Reading side-chain swaps in a nanobody against a LysM domain-containing protein

A surface that mixes oily side chains with polar groups and exposed backbone poses a chemical problem: a binder must cover the oily parts without leaving buried polar groups short of hydrogen bonds. Here a nanobody meets such a site on a LysM domain-containing protein from a Verrucomicrobiota bacterium. All structures and outcomes are computed, with no experimental confirmation.

Target sequence: MLAKIARKLKTTPELIMRMNNMSGTMLRIGDHLLVSHPDFSMIVQRKANSVVLLNHGAFFKQYHVLEAKLPGKQPAKISAKVAETMAWKDGKRVGVGSKEYLSSTRWIRLAGASGYTLYSVPDSAHPNLDQPPPPTGLGLAASDLEELSSLVKNGLAVTITD

Starting nanobody: QVQLVESGGGLVQAGGSLRLSCAASGSTVSTNSTGWYRQAPGKQRELVATIYAFDIIEYADSVKGRFTISRDNAKNTVYLQMNSLKPEDTAVYYCRHIESVGGGYLDYWGQGTQVTVSS

Predicted structure:
């Protein structure tokens, strides 16, 4: 649907979304409003080994969990929030403004679910282990966490389920 | 083309019940967001209840414990069971459906169905 609209406008779906985020304006597409302000929420599915992003409650993207080291007995459902995104390089935390940031690996820490840190697993795009994994957490591909960290904000709602 | 067909509105006495239906075609309710908003005369449209992908549900505080939203994926239909109705629930109820597309989403609204709760 958006891909067809982007093709008619000689642009990309990503650019349409970026322009609306920057300007804060709503786009009209045909007889329907494209609301371009993303409102992401996250679902961690423990049994499916999956992290899902929803946009306004609708499926947006799924990321695979490559490794999981979870605490013992867990509630069926945990309500959490993104606490912060972290960037690591050569065993050290680095800031957004540093030269090292662009090549850094990203982790996502959750509030309300301390055993569920999303940590990076090296992949072909990010081959180095910049930080040893935490004792508990969920390992995702480093490239997936780079993308996730660019989409999520502190306070983003996270639901952890089976 | 996405179409939303609302039904189940009407006149009911206070304390009574109604069940609203929103049947969707051209878009799937199981992976998208579908819910209900209402607008009373002279007031702004407000959220009543919505069911998101993966059965994440949100209710307005004013309806918690009285209204139940549910989804039948086989019929591609979302229901709002409204119990213990009050005159304050009198409004036009609109089905809203949000479809995820590429880098964004599309927003669809039904034409509305009147709910009138008499004292």
């Amino acid at each position: 649907m958006l891909a067809k609209i982007a093709r008619k406008l000689k642009t990309t779906p990503e650019l349409i979304m970026r322009m609306n985020n920057m300007s804060g304006t709503m786009l009209r597409i045909g007889d329907h409003l494209l609301v371009s302000h993303p409102d992401f929420s996250m679902i961690v599915q423990r049994k499916a080994n999956s992290v899902v992003l929803l946009n306004h409650g609708a499926f947006f993207k799924q990321y695979h969990v490559l490794e999981a080291k979870l605490p013992g007995k867990q509630p069926a459902k945990i309500s959490a929030k993104v606490a912060e995104t972290m960037a690591w390089k050569d065993g050290k935390r680095v800031g957004v403004g540093s030269k090292e940031y662009l090549s850094s690996t990203r982790w996502i820490r959750l509030a309300g679910a301390s055993g569920y840190t999303l940590y990076s697993v090296p992949d072909s795009a990010h081959p180095n282990l910049d930080q040893p994994p935490p004792p508990t957490g969920l390992g995702l591909a480093a490239s997936d966490l780079e993308e996730l960290s660019s989409l999520v904000k502190n306070g983003l709602a996270v639901t952890i389920t089976d | 083309q996405v179409q939303l067909v609302e039904s189940g509105g009407g006149l009911v006495q206070a304390g009574g019940s109604l069940r609203l239906s929103c049947a969707a075609s051209g878009s799937t309710v199981s992976t998208n967001s579908t819910g209900w908003y209402r607008q009373a005369p002279g007031k702004q449209r407000e959220l009543v209840a919505t069911i998101y992908a993966f059965d994440i549900i949100e209710y307005a505080d004013s309806v918690k414990g009285r209204f139940t939203i549910s989804r039948d994926n086989a019929k591609n239909t979302v229901y709002l069971q409204m119990n213990s109705l009050k005159p304050e629930d009198t409004a036009v109820y609109y089905c809203r459906h949000i479809e995820s597309v590429g880098g964004g989403y599309l927003d669809y609204w039904g034409q509305g169905t009147q709910v009138t709760v008499s004292s």

Numbering runs sequentially along each chain and follows no antibody scheme. CDR1, CDR2 and CDR3 are the nanobody's binding loops. Every swap is in the nanobody, and each variant is built from and compared with the working design, the best so far.

In CDR2, F54 lies against target I43, Q45, V52, L54 and F59. In CDR3, V101 has no steady partner and G103 grazes target F60. Is F54->A + V101->I + G103->D likely to make the binder stickier?

Prediction: No, likely far less sticky, with no reliable bound arrangement. Removing a ring from an oily patch and adding charge near target F60 could both contribute.

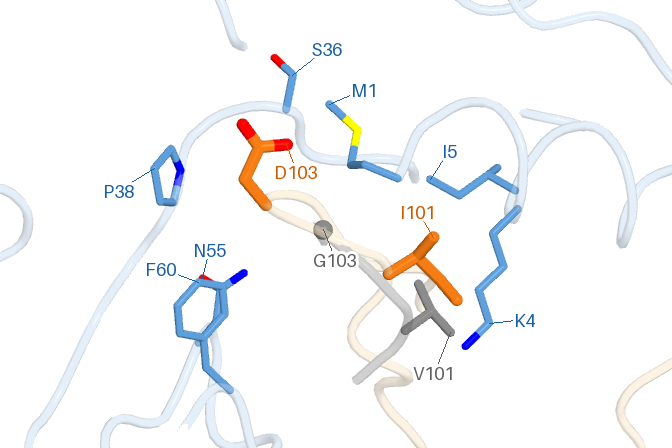
G103->D and V101->I near target S36, P38, N55 and F60, with old side chains gray, new ones orange and target residues blue. Dashes in these pictures mark polar contacts in a single prediction; the text goes by what most predictions agree on, which may be fewer bonds.

Y52 in CDR2 rests on target G57, and Y105 in CDR3 on target V35 and H56. Would Y52->R + Y105->R tighten or loosen the grip?

Prediction: Loosen it greatly. The modelled nanobody has no dependable placement, perhaps because long, charged side chains suit these contacts poorly.

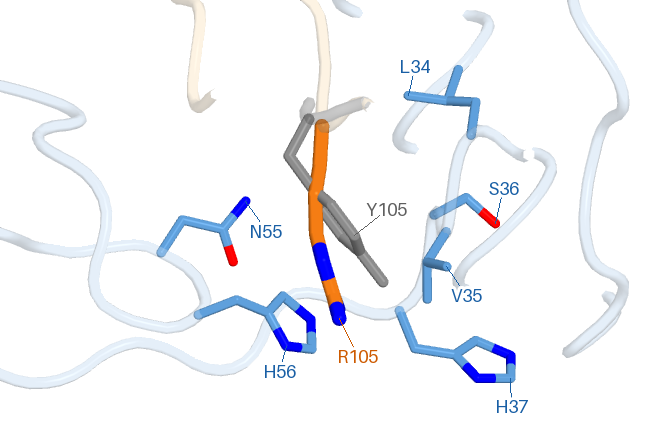
Y105->R near target V35, S36 and H56, with the variant laid onto the earlier pose.

I56 in CDR2 brushes target I43 and T159, while D107 in CDR3 brushes target H32 and V35. Which direction does affinity move with I56->G + D107->N?

Prediction: Sharply downward, with no convincing complex. Such light contacts do not explain so large a computed loss.

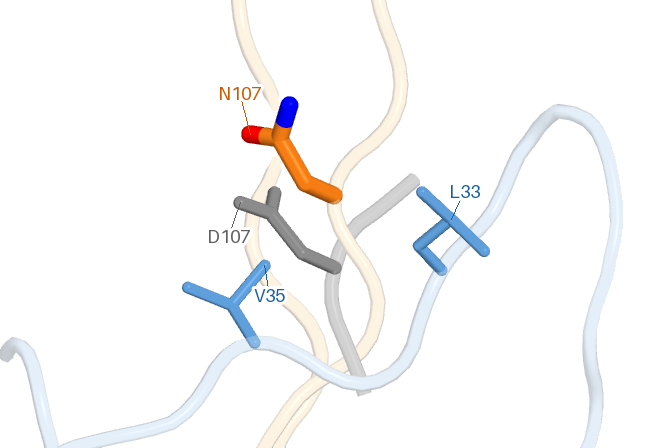
D107->N beside target L33 and V35.

T31 in CDR1 shares a backbone hydrogen bond with target F59, and binder G103 only skims target F60. Is the T31->G + G103->F variant a stronger binder?

Prediction: Yes, it is expected to be stronger, and it becomes the working design. Binder G31 keeps the bond, which needs no side chain, while F103 settles against target F60 and L151. Burying oily surface plausibly helps, although neither swap is tested alone.

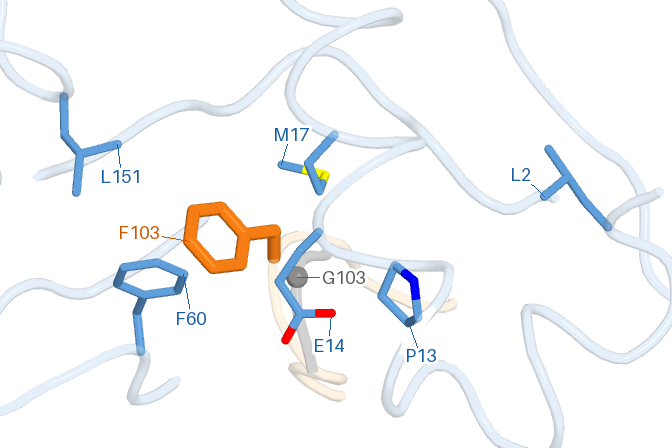
G103->F among target P13, M17, F60 and L151.

Binder F54 covers the target strand patch around I43 and V52. In CDR3, I98 meets target H56 and G102 grazes target F60. F54->V + I98->V + G102->P: keep or toss, binding-wise?

Prediction: Toss; modelled binding worsens greatly, and no trustworthy placement emerges. The valines may reach too little surface, or proline may bend CDR3 unfavorably.

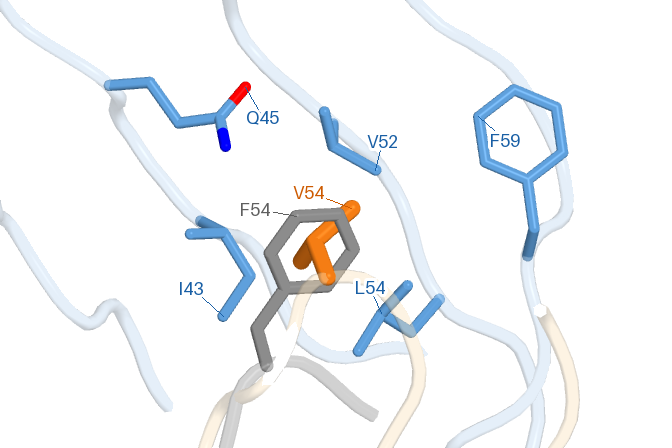
F54->V facing target I43, Q45, V52, L54 and F59.

S33 in CDR1 sits against target G57, and binder D107 lightly meets target H32. What is the expected binding outcome of S33->D + D107->G relative to the working design?

Prediction: Likely severely impaired, with the bound position uncertain. A carboxylate pressed against target backbone could be costly, as could extra flexibility in CDR3.

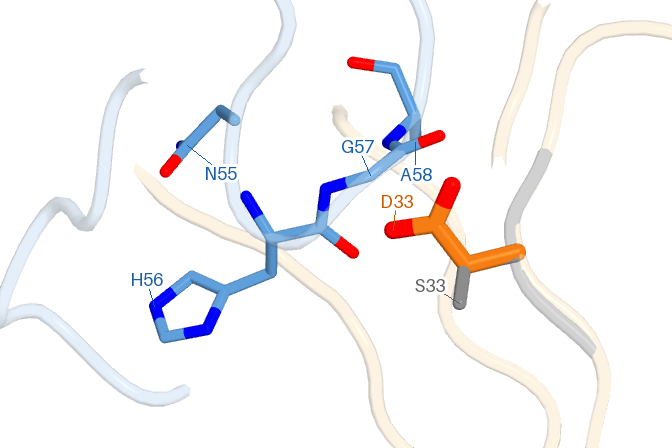
S33->D near target N55, H56, G57 and A58, with the variant overlaid on the earlier pose.

Binder Y52 touches target G57, and binder F103 touches target F60 and L151. S100 in CDR3 contacts target A58 and hydrogen-bonds to the backbone of target F59. Is Y52->F + S100->R + F103->I likely to make the binder stickier?

Prediction: No, likely much less sticky, and no clear docking results. Arginine may crowd the space that serine fills, though the lost hydroxyl at 52 or ring at 103 may also matter.

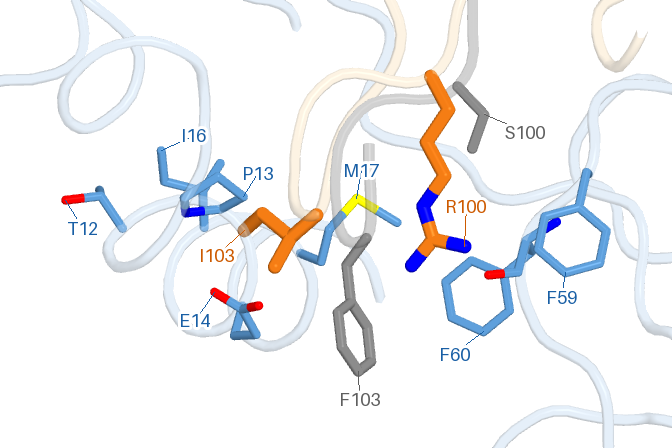
F103->I and S100->R near target M17, F59 and F60, with the variant placed on the earlier pose.

Binder S33 contacts target G57, and Y108 in CDR3 leans on target H32. Would S33->G + Y108->V tighten or loosen the grip?

Prediction: Loosen it, as computed. Binder G33 only skims target A58, V108 finds no steady partner, and binder I56 loses its packing against target T159. Both smaller residues give up contact, which may account for the decline.

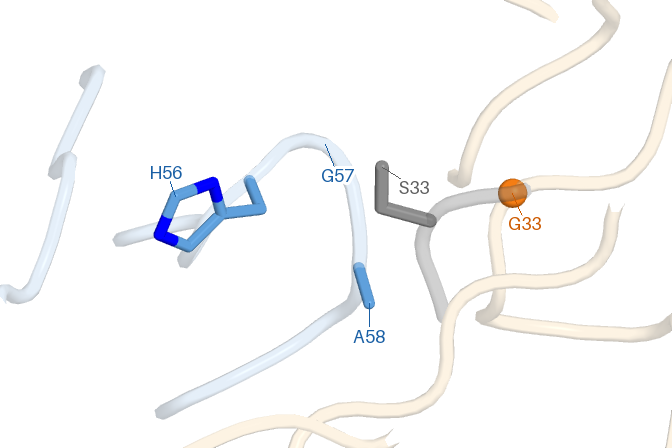
S33->G beside target H56, G57 and A58.

Binder F54 spans target I43, Q45, V52, L54 and F59, while binder Y108 meets target H32. Which direction does affinity move with F54->Y + Y108->Q?

Prediction: Nowhere much; predicted affinity stays put, as does the working design. Tyrosine keeps the same partners, and glutamine makes no lasting contact. Unless the effects cancel, the patch tolerates a hydroxyl and the ring at 108 is dispensable.

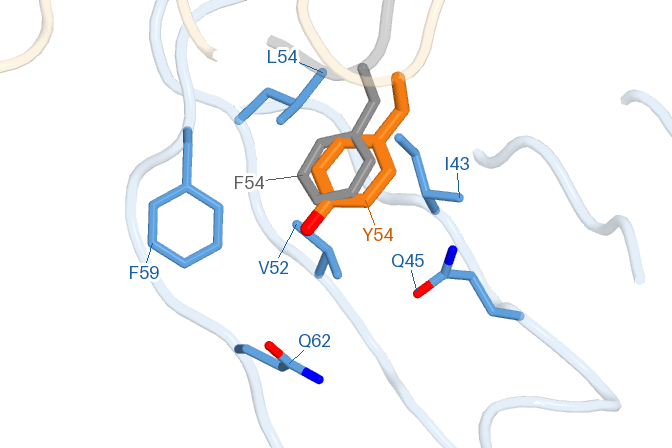
F54->Y among target I43, Q45, V52, L54, F59 and Q62.

Binder S100 engages target A58 and the F59 backbone, and binder F103 rests on target F60 and L151. Is the S100->L + F103->K variant a stronger binder?

Prediction: No, it is modelled as far weaker, without a credible bound position. Lysine brings charge to an oily surface, and leucine may be too bulky at 100.

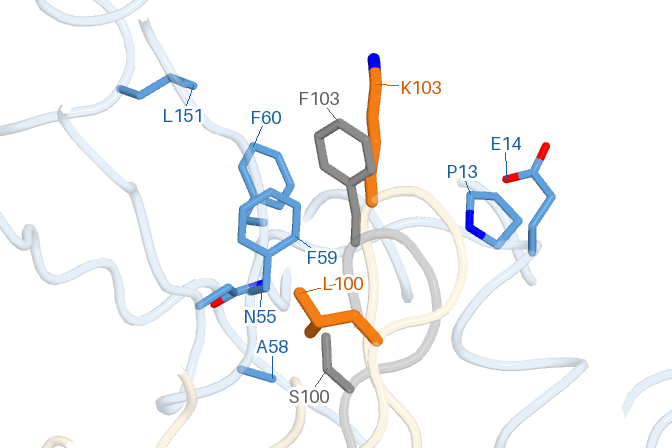
F103->K and S100->L near target A58, F59, F60 and L151.

Binder S33 touches target G57. In CDR3, L106 lies on target I29 and L34, and Y108 on target H32. S33->D + L106->F + Y108->H: keep or toss?

Prediction: Toss; expected binding worsens sharply, and the complex is poorly defined. Aspartate at 33 again accompanies a large loss, which casts suspicion on it without isolating it.

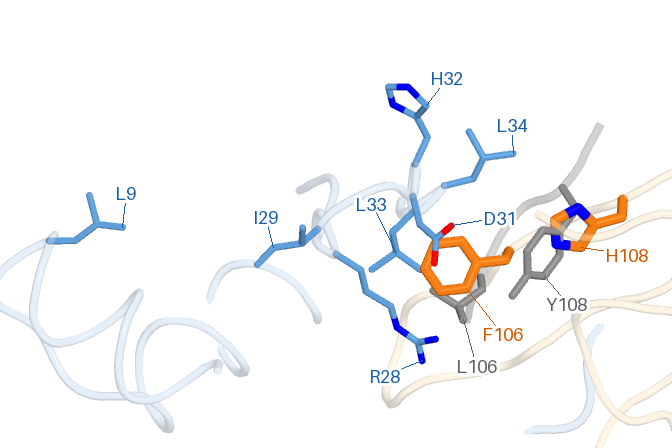
L106->F and Y108->H near target I29, H32 and L34.

In CDR3, G104 brushes target L34 and N55, while Y105 lies against target V35 and H56. How is G104->D + Y105->F expected to bind relative to the working design?

Prediction: Likely better, and both swaps carry forward. The backbone of binder D104 hydrogen-bonds to target N55, and F105 keeps its contact with target H56. Replacing glycine may favor a useful loop shape, but the two contributions cannot be separated here.

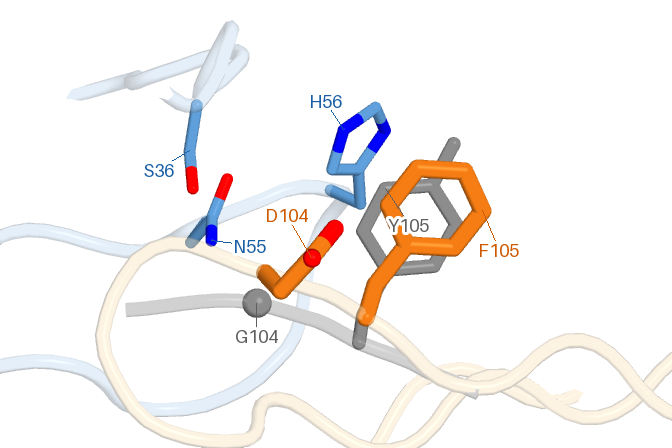
G104->D and Y105->F near target S36, N55 and H56, with the old binder laid onto the new pose.

Binder Y52 rests on target G57, and binder I56 now sits against target I43 and T159. Is Y52->D + I56->L likely to make the binder stickier?

Prediction: No, likely far less sticky. Binder D52 touches target L54 and G57, and L56 keeps the old partners. Elsewhere, binder A53 loses target L54 and binder F103 loses target M22. Placing a charge against a leucine may be part of the cost.

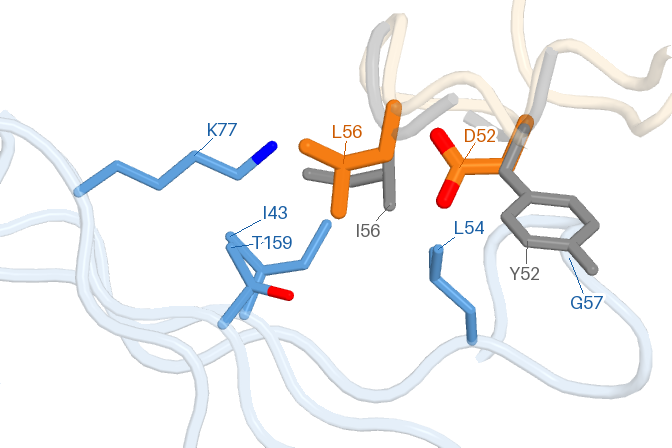
Y52->D and I56->L near target I43, L54, G57 and T159.

Binder I98 contacts target H56, while binder G102 grazes target N55 and F60. Would I98->G + G102->A tighten or loosen the grip?

Prediction: Neither, likely, so the working design stands. Binder G98 just reaches target A58, and A102 keeps the same light contacts. Binder S100 gains packing and a hydrogen bond with target N55, perhaps offsetting contacts lost by binder S33, A53 and F54.

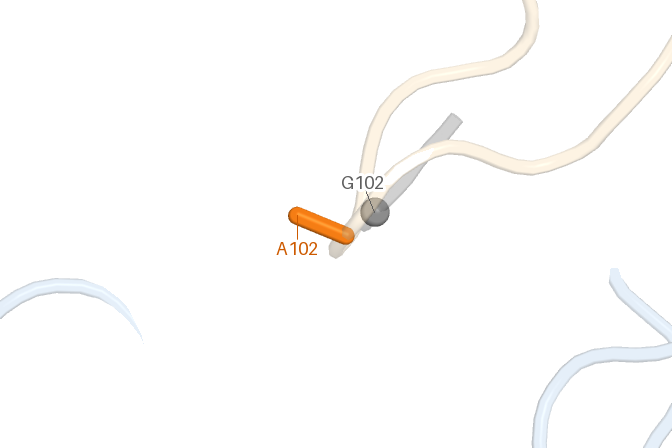
G102->A, with no target residue near enough to draw.

Binder F54 covers the strand patch. Binder F103 now nestles among target M19, M22, F40, F60 and L151, its backbone bonded to target N55. Which direction does affinity move with F54->L + F103->A?

Prediction: Steeply downward, with no reliable modelled complex. Alanine cannot fill the oily pocket around 103, a plausible cause, although position 54 changes too.

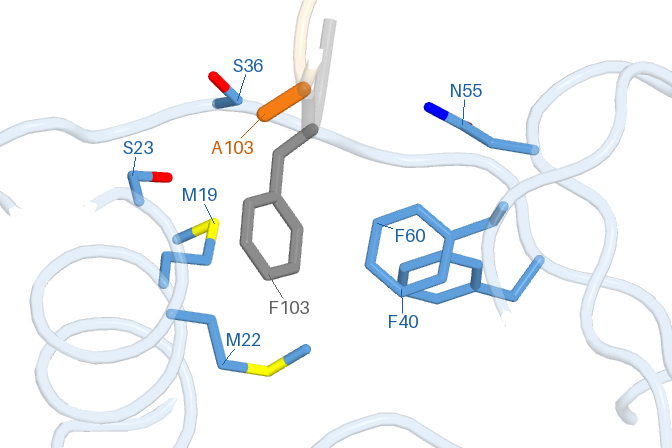
F103->A among target M19, M22, F40 and F60, with the variant overlaid on the earlier pose.

Binder F103 occupies that same pocket, and binder F105 leans on target H56. Is the F103->L + F105->Y variant a stronger binder?

Prediction: No, it is computed to be weaker. Binder L103 reaches target L15, M19, F40 and F60, and its backbone bonds to target S36, but target M22 and L151 drop out. Binder Y105 still meets target H56. Leucine may fill the pocket less well than a ring, or the restored hydroxyl may cost something.

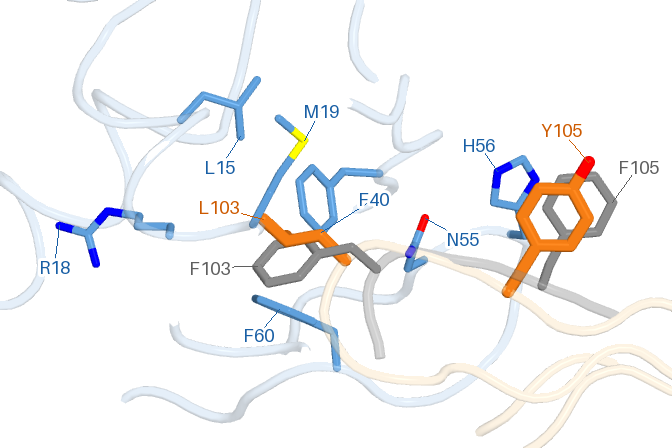
F103->L and F105->Y near target L15, M19, F40, H56 and F60.

Binder Y52 touches target G57, binder F54 spans the strand patch, and binder S100 meets target A58. Y52->H + F54->L + S100->A: keep or toss?

Prediction: Keep; modelled binding improves, and all three swaps enter the working design. Binder H52 stays on target G57, binder L54 contacts target I43 and V52, and A100 skims target N55, A58 and F59. These contacts do not explain the gain. Leucine is evidently acceptable at 54 here, which points toward F103->A as the trouble in their earlier pairing.

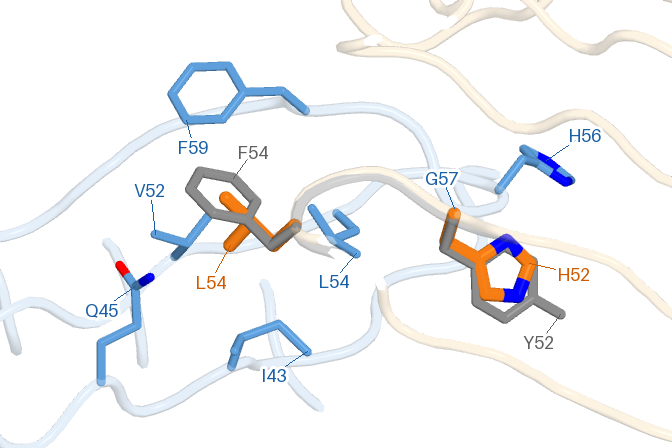
F54->L and Y52->H near target I43, V52, L54 and G57.

Binder L54 sits on target I43 and V52, and binder G102 brushes target N55 and F60. What binding outcome is expected from L54->M + G102->L?

Prediction: Likely greatly impaired, so neither swap is kept. The nanobody shifts, and its M54 meets target Q62 instead. Binder L102 contacts target F40 and F60 and bonds through its backbone to target N55, while F103 loses that bond and its contact with target M22. Target A58 trades binder N32 for A100. The new leucine may compete with the neighboring ring for the pocket.

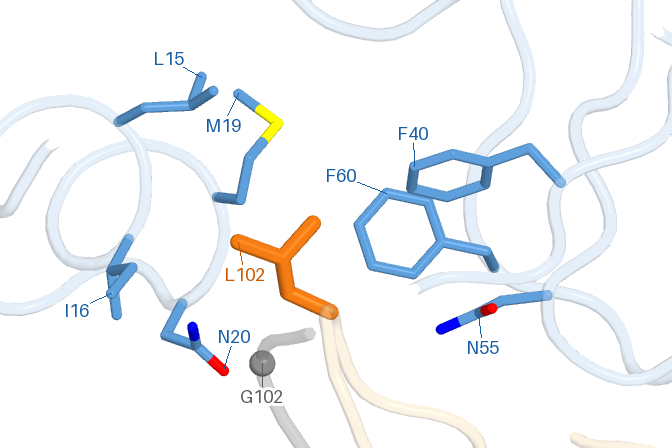
G102->L near target M19, F40, N55 and F60, with the old binder laid onto the new pose.

The best design overall carries T31->G + Y52->H + F54->L + S100->A + G103->F + G104->D + Y105->F. It is predicted to bind far better than the start, with moderate confidence in its interface.

Final nanobody: QVQLVESGGGLVQAGGSLRLSCAASGSTVSGNSTGWYRQAPGKQRELVATIHALDIIEYADSVKGRFTISRDNAKNTVYLQMNSLKPEDTAVYYCRHIEAVGFDFLDYWGQGTQVTVSS

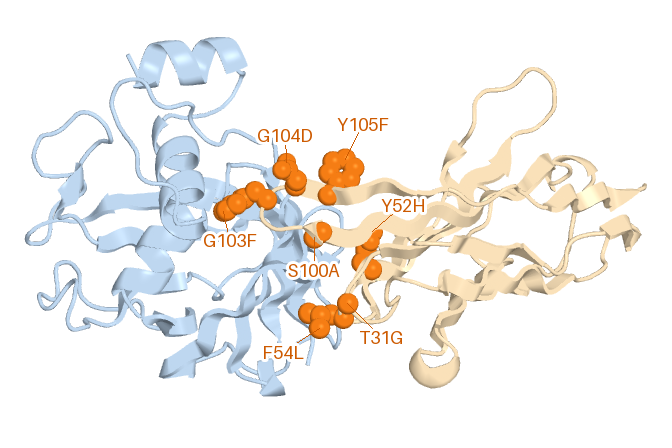
The final complex, with the target pale blue, the binder pale orange and side chains that differ from the start as orange spheres.

The predictions favor a large hydrophobic ring at binder position 103, where phenylalanine sits among target M19, M22, P38, F40, F60 and L151 and its backbone bonds to target S36 and N55. They also favor an oily side chain at binder 54 against target I43 and V52, with leucine, phenylalanine and tyrosine all accommodated. Binder G31 and A53 supply backbone hydrogen bonds to target F59 and G57.

Around these anchors, the favored binder has histidine or tyrosine at 52, serine at 33, isoleucine at 56, small residues at 100 and 102, and D104 beside a phenylalanine that rests on target H56. The predictions argue against charge at binder 33, 52 or 103, bulk at 100 or 102, and very short side chains at 54 or 103. Because every variant combines swaps, each of these preferences remains an inference.